# Substitutions in a minibinder against a Geomicrobium TPR repeat protein

The surface covered by this 89-residue minibinder belonged to a TPR repeat protein from unclassified Geomicrobium. It was mostly helical, running from acidic loops and helix ends, past exposed tyrosines, to a helix bearing small alanine and glycine residues. The binder met it chiefly with a helix, a strand and the loop between them.

Target sequence: MAKEVADAGILQDEENEQLYVVKSRLEQDDQPDLAKPDLYRALELNPGNFQAAKSLLDLLFEEEETEEMYRVIEKLRDAGEEDPLYTYYKGKAKHLEDEVEEALVLYEEVRNEIRNDGEAMEEFGYLLIENGRRKDGFEALRQAVILQEDNAGLAAYVERLIQED

Starting binder: SELKPERLTIRKDGDRRRIEAETRNFVFIANLVRDGNGYRPRFRNRPVPGVAGSLTDEDFKQFRKDVRAFKRLVREIGREFARELRAQQ

A model of the two together, with the target as the first chain:
Amino acid sequence: MAKEVADAGILQDEENEQLYVVKSRLEQDDQPDLAKPDLYRALELNPGNFQAAKSLLDLLFEEEETEEMYRVIEKLRDAGEEDPLYTYYKGKAKHLEDEVEEALVLYEEVRNEIRNDGEAMEEFGYLLIENGRRKDGFEALRQAVILQEDNAGLAAYVERLIQED
Amino acid sequence: SELKPERLTIRKDGDRRRIEAETRNFVFIANLVRDGNGYRPRFRNRPVPGVAGSLTDEDFKQFRKDVRAFKRLVREIGREFARELRAQQ
């Protein structure tokens, strides 16, 4: 239904990036091979569509495609777009590559922008612990538990850290 | 890096699907509801009963990798469900 409405809209106006964004949202959780072309098209039409950029980078991160993540970020920056989100996603890619010190520098640059993002605070906490800053990491993970009620595995880890000390 | 669960369960109930993957230390759960020609997942996880006190930093590093691997598995299974719907047209 909603996807068919987006498809019909695209037939009428192939250069409306919002229709590609809507279509990609209907696709991205279970049809990422269809969602990615739609997101690339949306960003081609409007590099400033922040939600499309975030969606694409999330998909690439889940696929562990760090080199493509860097390419996308650089292309958006070359188009004149700059946002703390891109620093955060670069940090995620560096962390995935086990470049802990580089990832931590990037997360530190954006810590205020991510402070209410449960997934981001979780990643920041892991980086801090891995870099020997255990107390700071524990506090970031406690924040992440509060922000993520469906992540009982993390809650169990934080509880263990409390009991260990 | 693919998820290697000790148990994988897929249940179907009308327009809902549930995928549950149990590993040594954690259970990963996705509840999917049909949304047009596809399925939209909601993710949960929990430790296996009794293991929380024995989790190490390495176990937690594996947990992080397994969360991502589980999401990839659910997307692949969700694509199969979507293909089945389209084939019924």

All structures and binding effects described here were predicted by computation, and none was measured.

## Step 1: R46K

With R46K, predicted binding rose. On the binder's fourth strand, arginine and lysine alike only grazed target Ala152 and Gly153, so the contacts did not explain the gain. The substitution was carried forward.

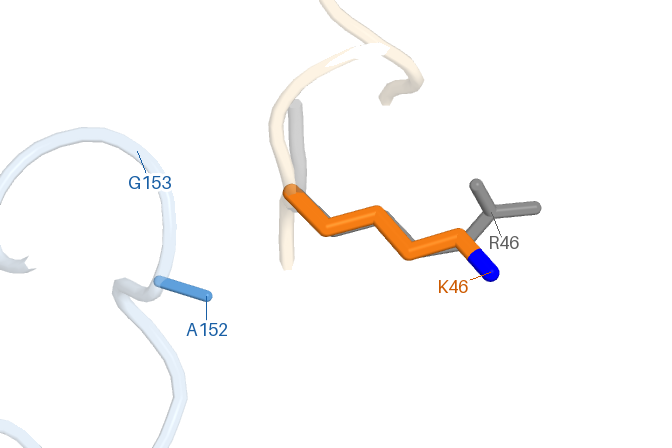
R46K beside target Ala152 and Gly153, with the old side chain gray, the new one orange and target residues blue. Each close-up shows one of several predicted models, with close polar atoms joined by dashes; the description keeps to bonds found in a majority of the models.

## Step 2: P47M

Computationally, the P47M variant bound comparably to the best design so far. Binder Pro47, on the same strand, had rested against target Ala152, whereas methionine reached Ala156. Trading one small nonpolar contact for another may have been an even exchange. Proline stayed.

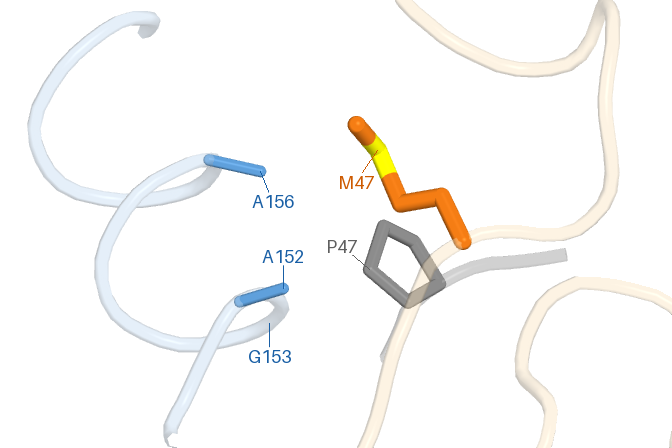
P47M with target Ala152, Gly153 and Ala156.

## Step 3: E6V

The E6V variant was predicted to bind about as tightly as the best design so far. Neither side chain at this first-strand position made lasting contact with the target, and glutamate was retained.

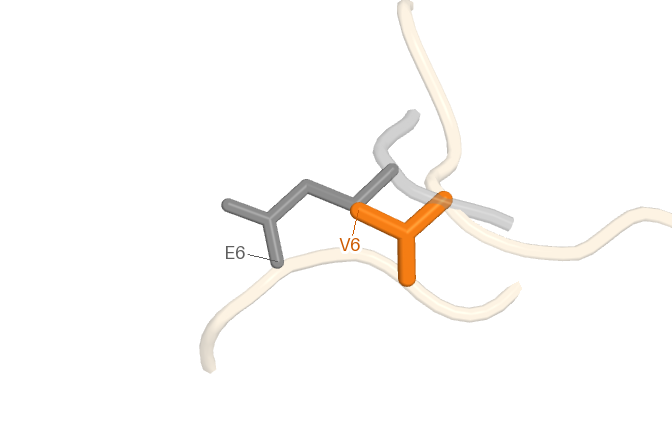
E6V, with no target residue near enough to draw.

## Step 4: N45V

With N45V, the binder's modelled hold loosened greatly. Binder Asn45, on the fourth strand, had paired its backbone with target Asp150 and Ala152 and hydrogen-bonded to Asn151 and the Gly153 backbone. Valine's side chain cannot form hydrogen bonds, which probably undermined this network, although the variant could not be placed reliably on the target. Asparagine stayed.

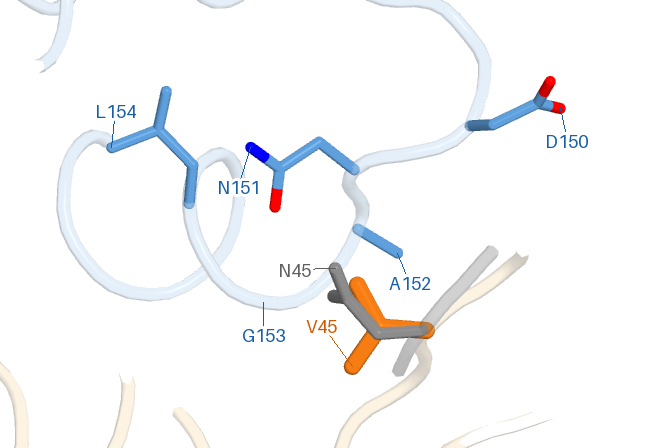
N45V laid onto the earlier design's pose, with target Asp150, Asn151, Ala152, Gly153 and Leu154.

## Step 5: F26Y

F26Y left the binder no more or less sticky in the prediction. Both rings lay against target Gly153 from the binder's third strand, suggesting that the added hydroxyl was tolerated but offered little. Phenylalanine was retained.

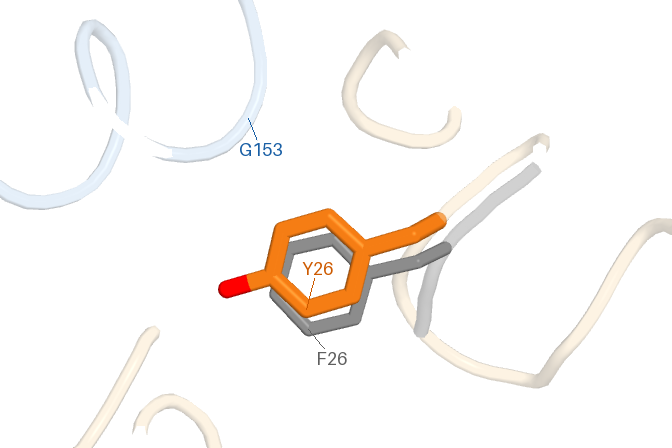
F26Y beside target Gly153.

## Step 6: P47H

Against the best design so far, P47H lost on predicted binding and was set aside. Like methionine, histidine exchanged contact with target Ala152 for Ala156. Since methionine had been tolerated, the polar ring may have suited this alanine surface less well.

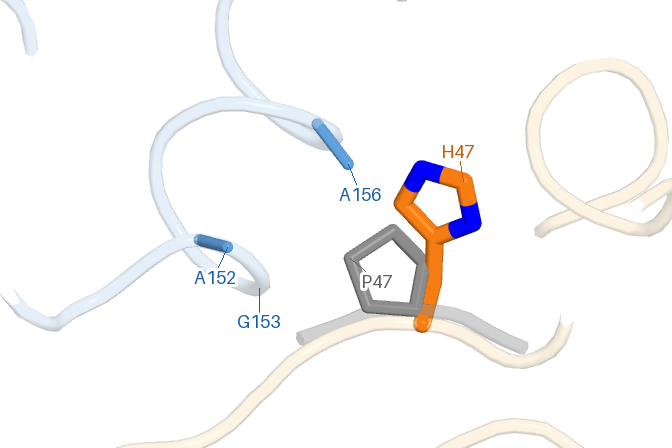
P47H with target Ala152, Gly153 and Ala156.

## Step 7: R72H

Given R72H, computed binding stayed level. On the binder's helix, histidine preserved arginine's hydrogen bond to the backbone of target Glu62 but gave up its salt bridge to Glu64. That bridge appeared dispensable, though the substitution was not adopted.

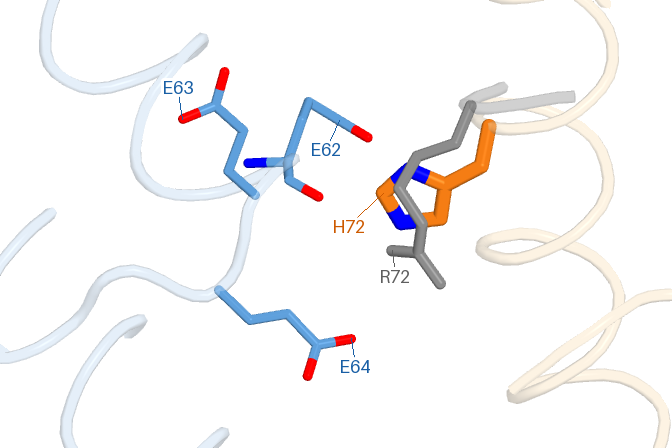
R72H with target Glu62, Glu63 and Glu64.

## Step 8: R68V

Computationally, the binder carrying R68V bound less well than the best design so far. Arg68 had extended from the binder's helix to lie against target Phe61 and Leu96 and pair with Glu64. Valine made no stable contact, presumably lacking both the reach and the charge, and was rejected.

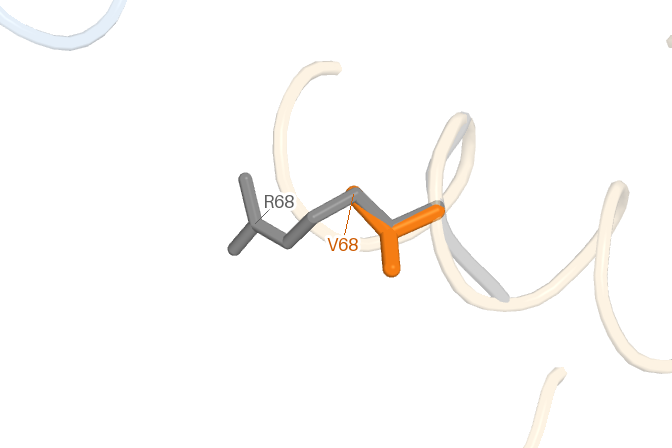
R68V, with the old binder laid onto the new pose and no target residue near enough to draw.

## Step 9: R44H

The R44H variant was expected to bind about as tightly as the best design so far. Either fourth-strand side chain leaned on target Asp150, so this contact did not seem to require arginine. The design was left unchanged.

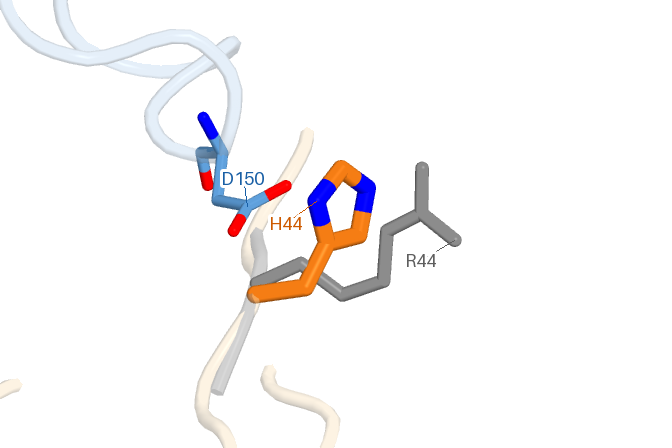
R44H beside target Asp150.

## Step 10: L55F

With L55F, the predicted hold was unchanged. This binder loop position kept its backbone hydrogen bond to target Arg160, and the ring added contact with Ala156. Losses elsewhere, including a salt bridge from binder Lys71 to target Glu119, may have offset the addition. Phenylalanine was not adopted.

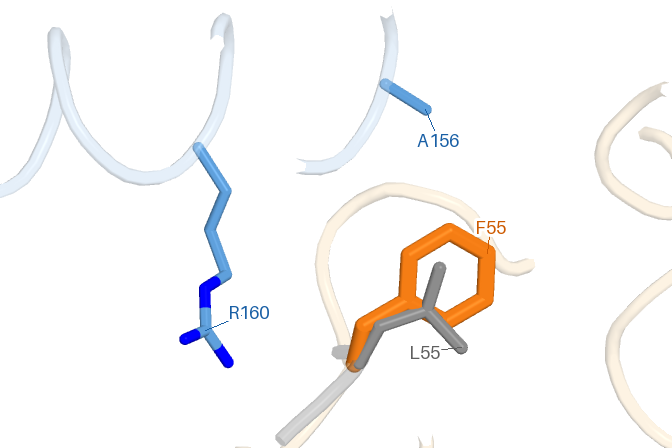
L55F with target Ala156 and Arg160.

## Step 11: E2R

E2R made the binder stickier in the model. Neither residue at this loop position touched the target steadily. Elsewhere, binder Pro41 and Arg75 gained contact with target Asp29, and binder Lys71 with target Glu62, while binder Arg79 left target Pro32. A more positive charge may have suited the acidic surface, but no direct contact explained the gain. E2R was carried forward with R46K.

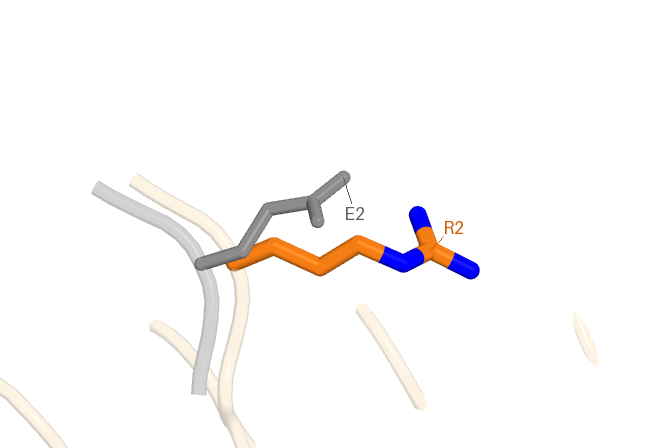
E2R, with no target residue near enough to draw.

## Step 12: R75S

Against the best design so far, R75S lost on computed binding. From the binder's helix, Arg75 had formed salt bridges with target Asp29 and Glu62 and a hydrogen bond to the Gln28 backbone. Short, neutral serine kept none of these, and binder Lys71 and Arg72 also lost interactions with target Glu62. Arginine, which apparently tied the acidic patches together, stayed.

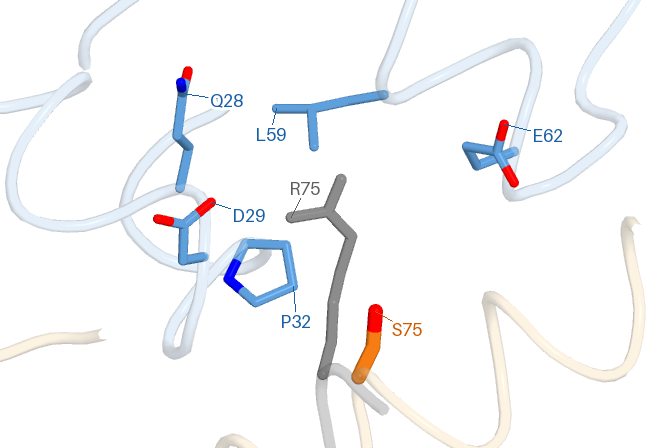
R75S with target Gln28, Asp29, Pro32, Leu59 and Glu62.

## Step 13: L55V

Given L55V, predicted binding rose. Valine kept leucine's backbone hydrogen bond to target Arg160 and also nestled against Ala156 and Tyr157. Binder Pro47 and Ala52 now met target Ala156, and binder Gly53 formed a backbone hydrogen bond with it, although binder Arg64 lost its salt bridge to target Glu130. The compact, branched side chain probably let the loop settle closer than leucine or phenylalanine had. L55V joined E2R and R46K.

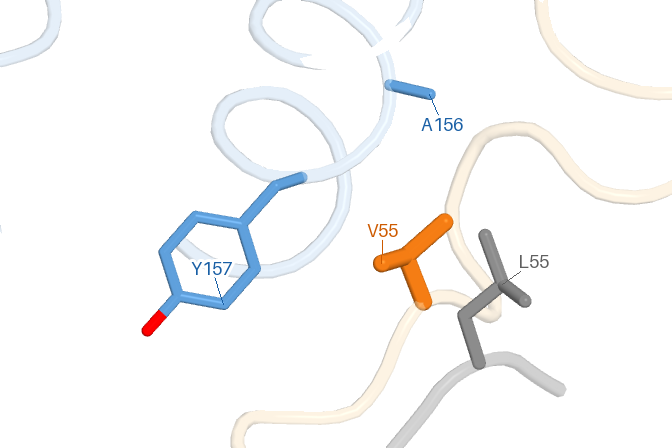
L55V with target Ala156 and Tyr157.

## Step 14: F26L

Computationally, the F26L variant bound far less well than the best design so far. Leucine still touched target Gly153 and added Tyr157, but binder Ala52, Gly53 and Val55 all lost their interactions with target Ala156. Because tyrosine had been tolerated, a flat ring over the glycine may have helped to seat the binder. Phenylalanine stayed.

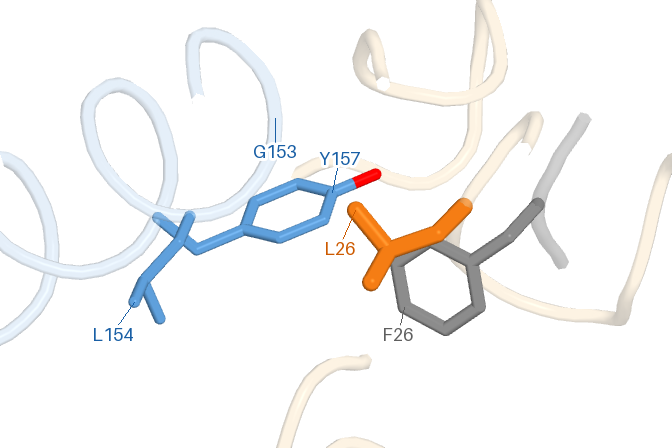
F26L with target Gly153, Leu154 and Tyr157.

## Step 15: V55M

The V55M variant was predicted to bind much less tightly than the best design so far. Methionine lost valine's contacts with target Ala156 and Tyr157 and merely brushed Arg160, without the hydrogen bond. Binder Ala52 and Gly53 also let go of target Ala156, suggesting that the longer side chain displaced the loop. Valine was retained.

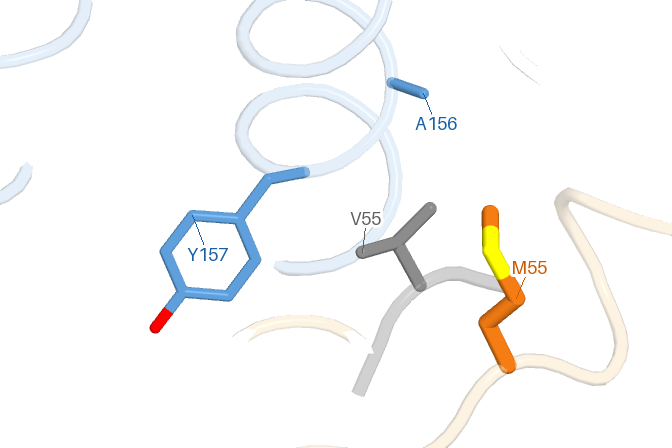
V55M with target Ala156 and Tyr157.

## Step 16: K61Q

With K61Q, the modelled hold loosened. Lys61 on the binder's helix had only skimmed target Asp98 and Tyr126. Glutamine settled against that tyrosine, but interactions elsewhere disappeared, including the salt bridge from binder Asp57 to target Arg160. Removing a positive charge near an acidic residue may have contributed, though the local contacts alone did not explain the loss. Lysine stayed.

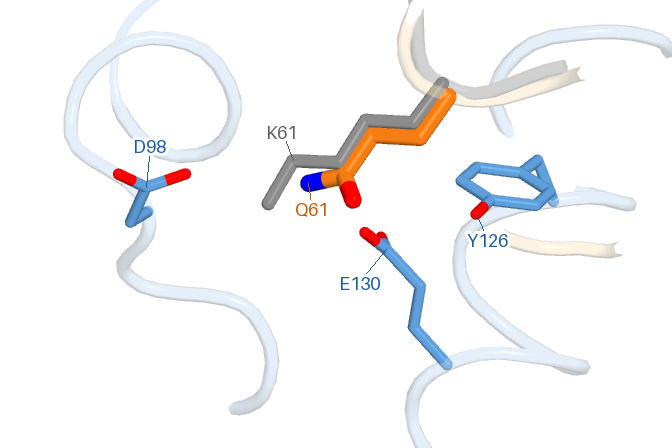
K61Q with target Asp98, Tyr126 and Glu130.

## Step 17: F60H

Against the best design so far, F60H lost heavily on predicted binding. Phe60 on the binder's helix had sat among target Glu122, Tyr126, Leu154 and Tyr157. Histidine kept all but Glu122 and hydrogen-bonded to Tyr126, yet the binder's loop lost its grip on target Ala156. The smaller, polar ring probably fitted this largely hydrophobic site poorly, and it was rejected.

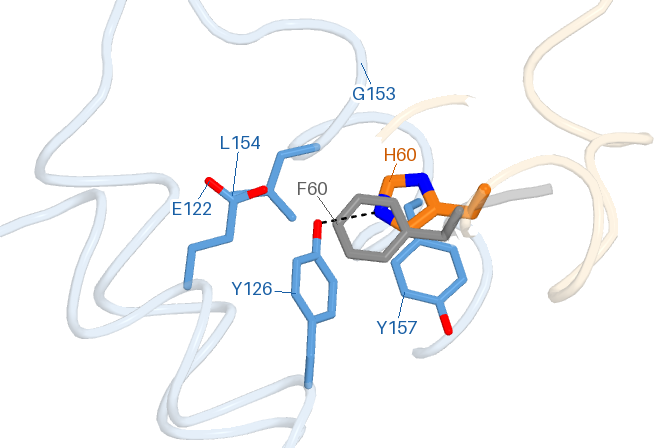
F60H with target Glu122, Tyr126, Gly153, Leu154 and Tyr157.

## The final design: E2R/R46K/L55V

The best design overall carried E2R/R46K/L55V. It was predicted to bind far better than the starting binder, with a confidently modelled interface.

Final binder: SRLKPERLTIRKDGDRRRIEAETRNFVFIANLVRDGNGYRPRFRNKPVPGVAGSVTDEDFKQFRKDVRAFKRLVREIGREFARELRAQQ

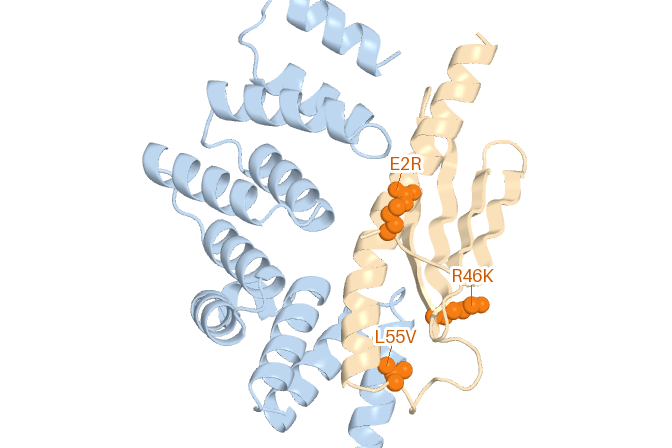
The final complex, with the target pale blue, the binder pale orange and the E2R/R46K/L55V side chains as orange spheres.

## What this target wants from a binder

Around target Gly153 and Tyr157, the predictions favored a close fit: an aromatic ring at binder position 26, a nonpolar ring at 60, hydrogen-bonding asparagine at 45 and compact valine at 55, with the loop resting on target Ala156. Across the acidic patches, they favored long, positive side chains at binder positions 68 and 75. Binder Arg2, Lys46 and Lys61 were also preferred, for reasons the contacts left uncertain, while positions 6, 44 and 72 tolerated the replacements tried.

The predictions argued against short, neutral replacements for binder Arg68 or Arg75 and against histidine at 47. Most strongly, they disfavored valine at binder position 45, leucine at 26, methionine at 55 and histidine at 60, even where the new side chain gained a contact of its own.